# Designing a minibinder for an extended site on chloramphenicol acetyltransferase

This site on chloramphenicol acetyltransferase poses a mixed chemical problem. Its strands and loops expose backbone groups that need hydrogen-bond partners, alongside greasy side chains and scattered charges, and a 63-residue minibinder has to accommodate them together. Nothing here is measured: every structure and every effect on binding is computed.

Target sequence: MVVFVHIASFTSITGGGEFLMEDFTGLSSGVRVFTGNEDYSGTYLTNPTVPSPYRIPTRSFVQIKKHAIVGANVVILPGVEIGEGAVIGANSLVTKNCKPWTVYFGSPAKAIKRRPSENILALENTLKAKVYDSMGNYIAKEKWS

Starting binder: DLHLPPGSEIDIPMPKRPPKPDEEPRYRLIIDSLSADGNSYTFIAEFDDGTEEEIEAPIKRVQ

The predicted pose of the binder on its target:
Amino acid sequence: MVVFVHIASFTSITGGGEFLMEDFTGLSSGVRVFTGNEDYSGTYLTNPTVPSPYRIPTRSFVQIKKHAIVGANVVILPGVEIGEGAVIGANSLVTKNCKPWTVYFGSPAKAIKRRPSENILALENTLKAKVYDSMGNYIAKEKWS
Amino acid sequence: DLHLPPGSEIDIPMPKRPPKPDEEPRYRLIIDSLSADGNSYTFIAEFDDGTEEEIEAPIKRVQ
């Protein structure tokens, strides 16, 4: 039995920084998550073949908050939080935090509309009542209907 | 680092510890956690009370 977190084919998470996903999230096919950067200010040498101290990459993070949807072939840059319930349209480049319950699209991604949350949150509560009993124990999956 | 080839995917298995009714676990990738046999990555389930559980997430072929 699985939680509601999915990472689809041909997706990568690189950069050596922290990566977090919350429940009810997914990365669609071909997503590129970058959790760190080379130093592109011109101060240091770059790429993994160069040893310290001539190379000093920045390690950062990416966080995918509950109910967020990341479309196919999306690129996420370091230091980004994808807010609860945010939707990132396919082929977008995410350079900044995404607001909760907001749909983003483009390169760079921009907010294009709001995403209603109330029905999604109500459906989650209904589903969770079928997954967990009142004591917090797992209910057998065949009983979730 | 995590790299999924075409035709492979991950669904994170349920923790042994069920979440409490109002608890919202987070799943943190352990950096460079590809198993020695190449068949899984490891996540940490982080619970609201600060407890953690290591979760081995199998790489599944979809074709």

Each round mutates the parent sequence, meaning the best design so far.

## The acidic patch and the N-terminal arm

Round 1 changes E to K at position 46, in the binder's third strand. With lysine in place, the target is predicted to be engaged far worse than by the parent. E46 sits near the target's like-charged E18, but K46 finds no lasting partner, while binder I12 loses its backbone hydrogen bond and packing with target V3. The local contacts don't explain so large a drop.

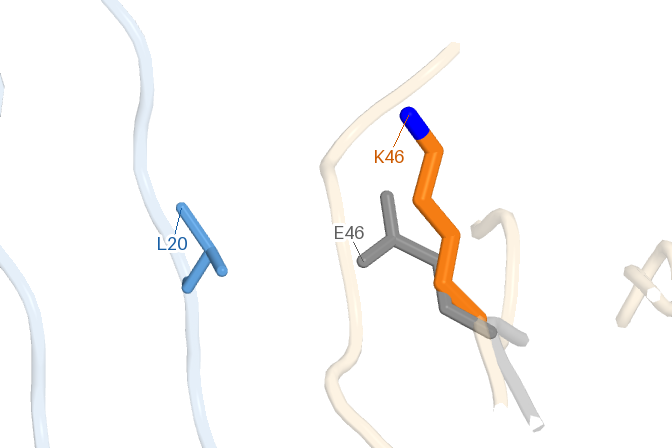
E to K at position 46 near target L20, with the old side chain gray, the new one orange and target residues blue. The close-ups each come from a single predicted structure, whose polar contacts are dashed; a bond that most other predictions lack is treated as absent in the text.

Round 2 changes D to S at position 11, in the loop of the binder's N-terminal arm. Under this variant, interaction is expected to be strongly disfavoured. D11 rests on target V2 and hydrogen-bonds to H6, whereas serine reaches only V3. Binder I12 and M14 also lose backbone bonds to target V3 and M1. Serine may be too small to hold this stretch in place.

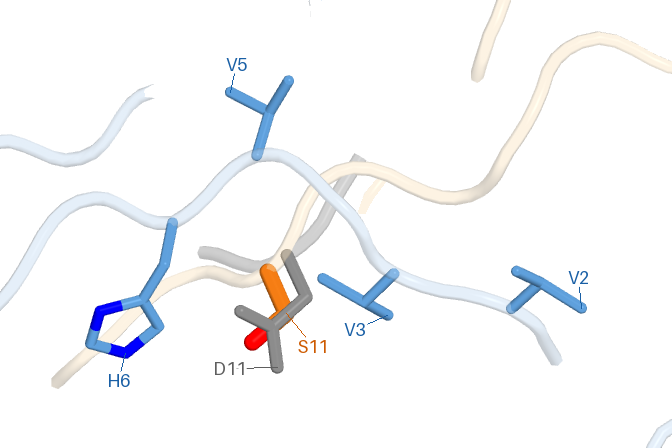
D to S at position 11, with target V2, V3, V5 and H6.

Round 3 combines L to Q at position 2, P to M at position 6 and P to F at position 15. In predicted binding, the advantage goes heavily to the parent. There, L2 pairs with target I13, P6 lies against F10, and the P15 backbone bonds to Y138. The variant cannot be placed reliably, and no single mutation can be blamed.

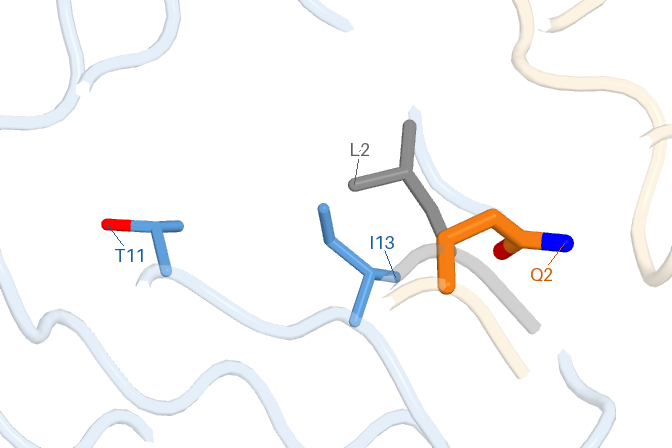
L to Q at position 2, with target T11 and I13.

Round 4 makes L to I at position 2, P to V at position 13 and Y to V at position 27. Modelled in complex, this variant appears a much weaker binder. Binder I2 keeps its contacts with target I13, and V13 gains packing on target M1 and a backbone bond to V3. In the second strand, V27 retains target V5 and M21 but loses tyrosine's contact with V3. That smaller side chain is one possible cause, though it isn't isolated.

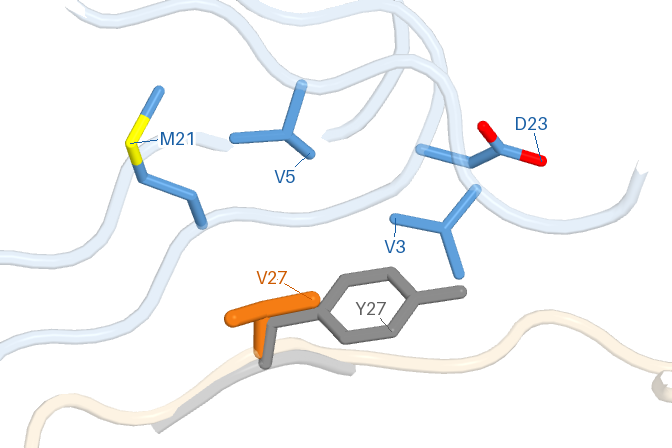
Y to V at position 27, with target V3, V5, M21 and D23.

## The connecting loop and its flanks

Round 5 changes P to R at position 21, in the binder's long loop. With arginine in place, the target is predicted to be engaged better than by the parent, and the mutation is carried forward. Proline has no stable contact. Arginine hydrogen-bonds to target N125, lies along K128, A129, Y132 and G136, and pairs with the G136 backbone. Neighbouring binder K20 gains a bond to N137, while P19 trades aromatic packing for a backbone bond to Y132. The benefit may come from reseating the whole loop.

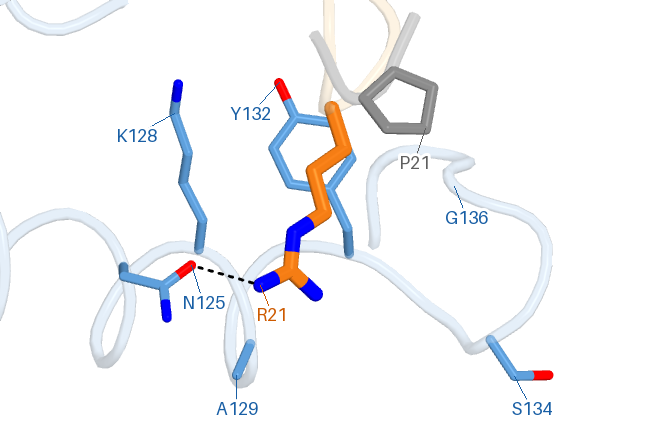
P to R at position 21, with target N125, K128, A129, Y132 and G136.

Round 6 changes M to P at position 14, earlier in that loop. Interaction is expected to be strongly disfavoured. Methionine pairs with the target M1 backbone and nestles against M1, V3 and Y138. Proline instead meets V2 and F4, and the binder shifts. Its short ring and restricted backbone probably cannot reproduce methionine's fit.

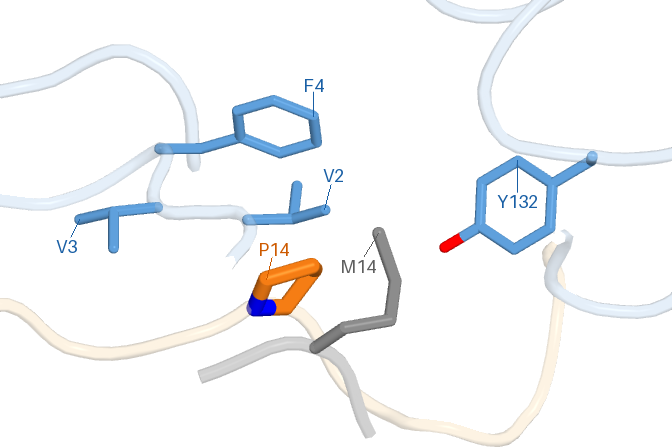
M to P at position 14, with target V2, V3, F4 and Y132 and the old binder laid onto the new pose.

Round 7 combines I to F at position 12, R to H at position 21 and E to R at position 24. Predicted binding favours the parent. Binder F12 keeps its backbone bonds but trades packing on target V3 for I7, and H21 loses N125 and A129. R24 gains salt bridges to target E22 and E84, yet faces like-charged K66, formerly glutamate's partner. The separate effects are unresolved.

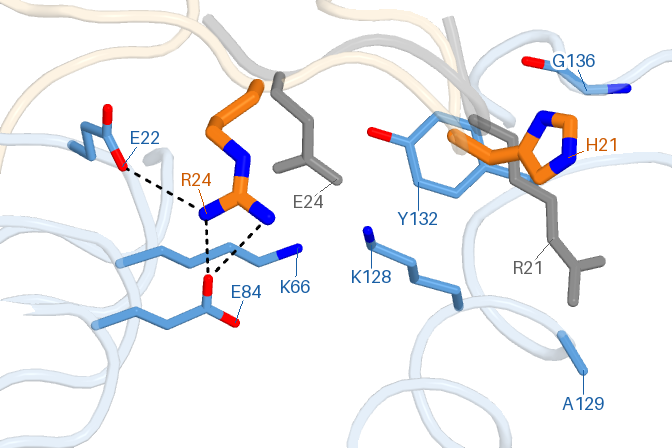
R to H at position 21 and E to R at position 24, with target E22, K66, E84, K128, Y132 and G136.

Round 8 changes E to T at position 9, in the arm. The modelled variant looks a much weaker binder. Glutamate lies against target H6 and A8, while the threonine variant has no trustworthy pose. A short, branched side chain may suit this loop poorly, but there are no new contacts to check that against.

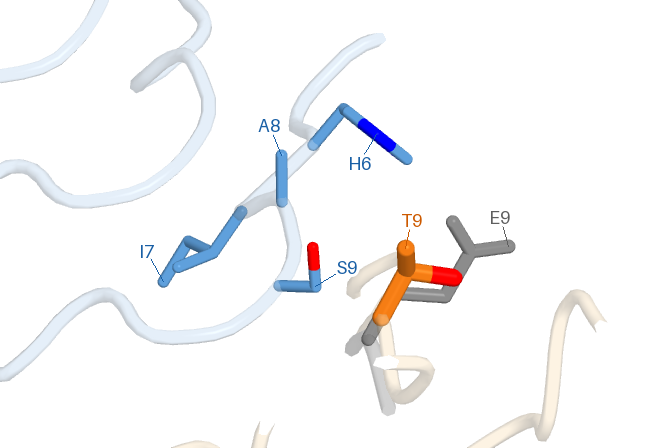
E to T at position 9, with target H6, I7, A8 and S9.

## The hydrophobic face and nearby loops

Round 9 changes I to M at position 31, just beyond the binder's second strand. With methionine in place, the target is predicted to be engaged better, and this variant becomes the parent. Isoleucine touches target G16, whereas methionine reaches I13 and T35. Its longer, unbranched chain plausibly finds more side-chain surface to bury.

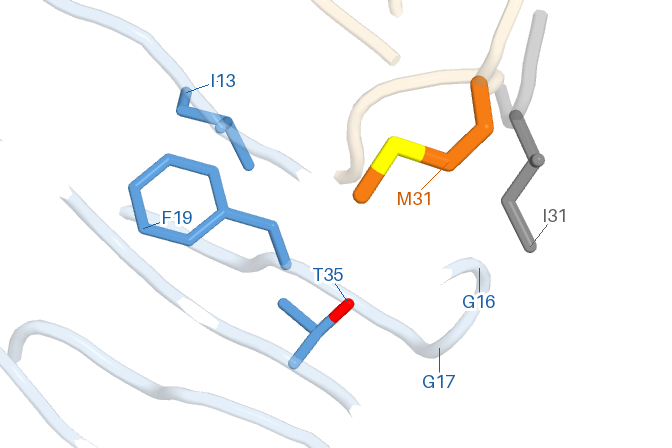
I to M at position 31, with target I13, G16, F19 and T35.

Round 10 changes S to T at position 8, in the arm. Interaction is expected to be essentially unaffected, so the parent stays. Both residues bond to target S9 through the backbone, which probably makes the extra methyl unimportant. Elsewhere, binder R26 gains a hydrogen bond to target Q63, and binder E9 loses A8.

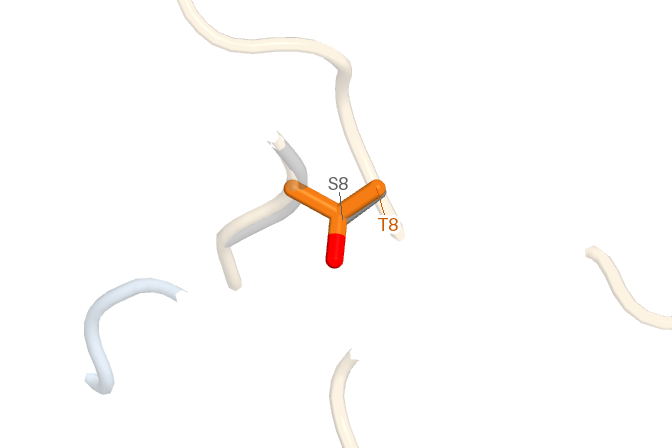
S to T at position 8, with no target residue close enough to draw.

Round 11 combines S to T at position 8, P to V at position 25 and F to W at position 43. In predicted binding the variant has the advantage, and all three are carried forward. Binder T8 keeps its bond to target S9, and V25, like proline, only grazes the target. In the third strand, W43 adds target F19 to phenylalanine's contact with I7, while binder E24 loses its salt bridge to K66. The larger ring is an attractive explanation, but it is never tried alone.

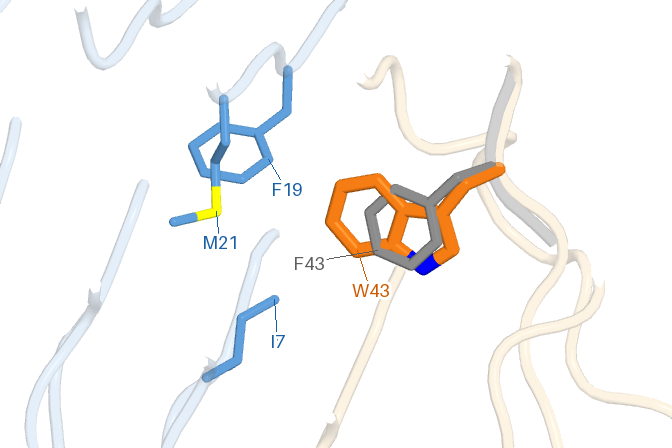
F to W at position 43, with target I7, F19 and M21.

## Along the arm, loop and second strand

Round 12 makes D to G at position 1, G to N at position 7 and R to P at position 21. The modelled variant seems no different as a binder and isn't kept. Binder G1 gives up packing on target T14, and N7 only brushes S9. P21 loses N125 but still contacts K128, Y132 and G136. In this background arginine looks dispensable, although the other mutations could mask a cost.

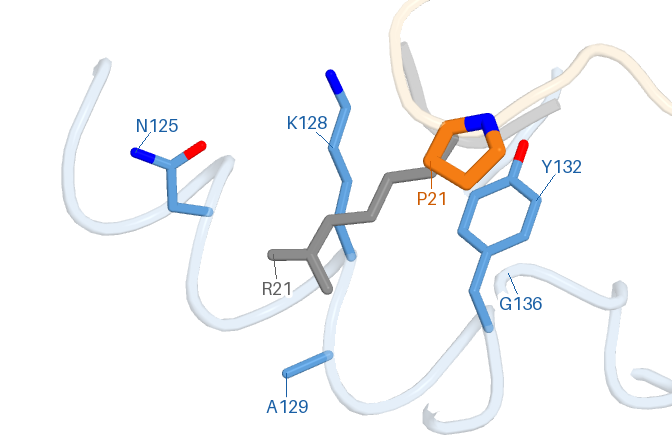
R to P at position 21, with target N125, K128, A129, Y132 and G136.

Round 13 changes D to Y at position 11. With tyrosine in place, the target is predicted to be engaged about as well as by the parent, which stays. The ring lies against target V2 and H6, and binder E9 takes over hydrogen bonding to H6. Tyrosine and aspartate both reach V2 where serine does not, suggesting that reach matters more than charge.

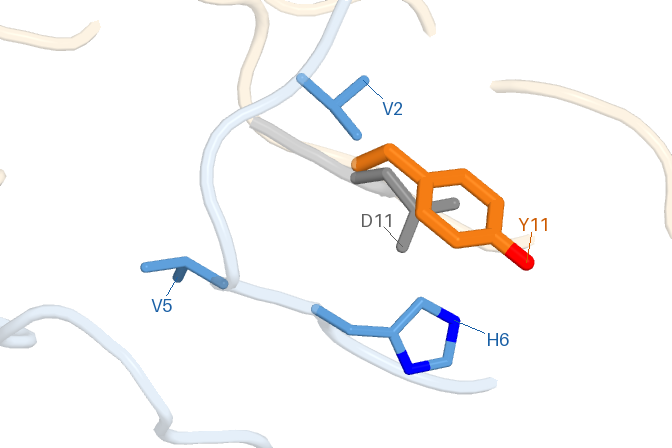
D to Y at position 11, with target V2, V5 and H6.

Round 14 changes R to K at position 21. Interaction is expected to be about the same, and arginine stays. Lysine loses target N125, A129 and the backbone pairing with G136, but still rests on K128, Y132 and G136. Binder E24 regains its salt bridge to K66. The bonds to N125 therefore seem optional.

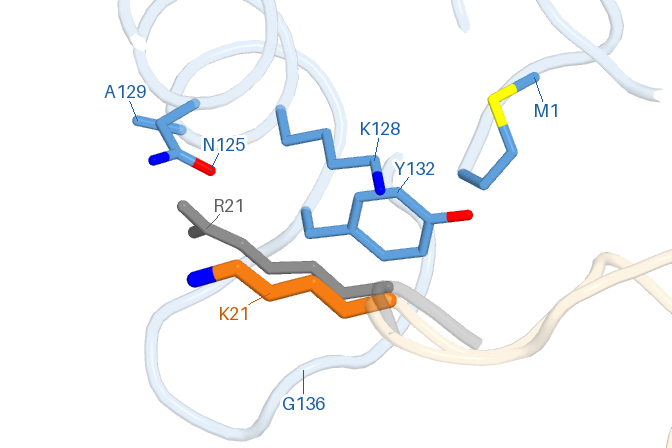
R to K at position 21, with target N125, K128, A129, Y132 and G136.

Round 15 changes I to L at position 12. Predicted binding is a tie, leaving the parent unchanged. Leucine stops packing against target V3 but keeps V5 and the backbone bonds to both, which apparently suffices.

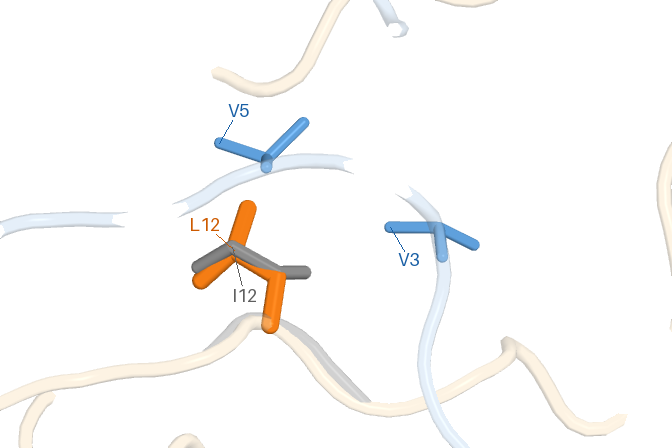
I to L at position 12, with target V3 and V5.

Round 16 changes L to H at position 4, in the binder's first strand. The modelled variant looks a much weaker binder. Leucine leans on target I7 and pairs with the F10 and T11 backbone. Histidine keeps I7 and hydrogen-bonds to A8 and T11, but that backbone pairing disappears, as does binder P5's bond to F10. The polar ring probably disrupts the strand alignment.

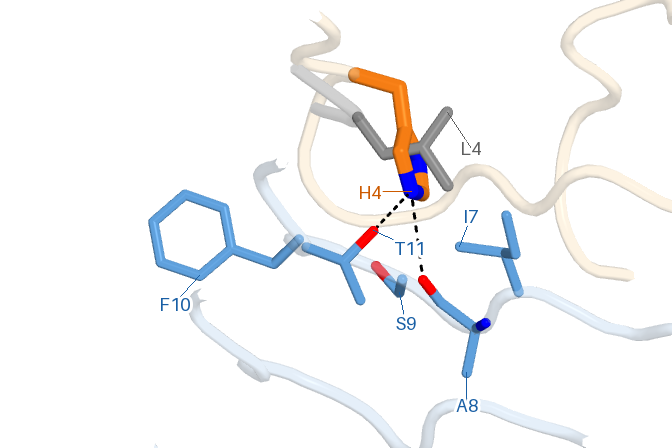
L to H at position 4, with target I7, A8, S9, F10 and T11.

Round 17 combines D to E at position 1, I to F at position 10 and L to Y at position 29. With these in place, the target is predicted to be engaged far worse. In the parent, D1 touches target T14, I10 pairs with I7, and L29 packs against I13 and F19. The variant has no dependable pose. The added rings may crowd the interface, but neither is isolated.

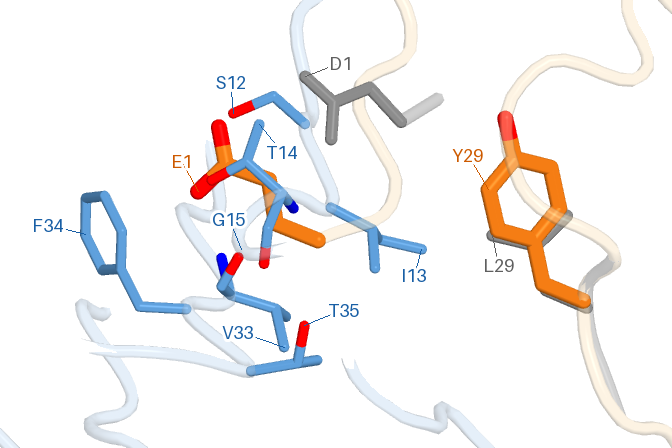
D to E at position 1 and L to Y at position 29, laid onto the earlier pose, with target S12, I13, T14 and T35.

## What this target wants

The best design comes from round 11 and carries T8, R21, V25, M31 and W43. It has a confidently modelled interface and is predicted to bind far better than the start.

Final binder: DLHLPPGTEIDIPMPKRPPKRDEEVRYRLIMDSLSADGNSYTWIAEFDDGTEEEIEAPIKRVQ

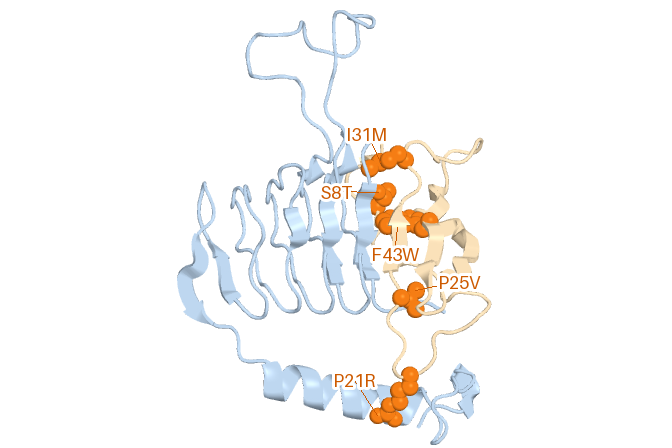
The final complex, with the target pale blue, the binder pale orange and the changed side chains as orange spheres.

The predictions favor an arm whose backbone pairs along the target's N-terminal stretch. On the binder, that means leucine at 4, glutamate at 9, aspartate or tyrosine at 11, isoleucine or leucine at 12, and methionine at 14. Position 8 accepts serine or threonine, and arginine or lysine at 21 suits the surface around target K128 and Y132.

They also favor hydrophobic cover for target V3, V5, I7, I13 and F19. Binder Y27, L29, M31 and W43 help provide it, though only M31 is supported by a single mutation.

The mutations to avoid, on these predictions, are histidine at 4, threonine at 9, serine at 11, proline at 14 and lysine at 46. New polar contacts are no guarantee of a gain, particularly when they displace backbone pairing.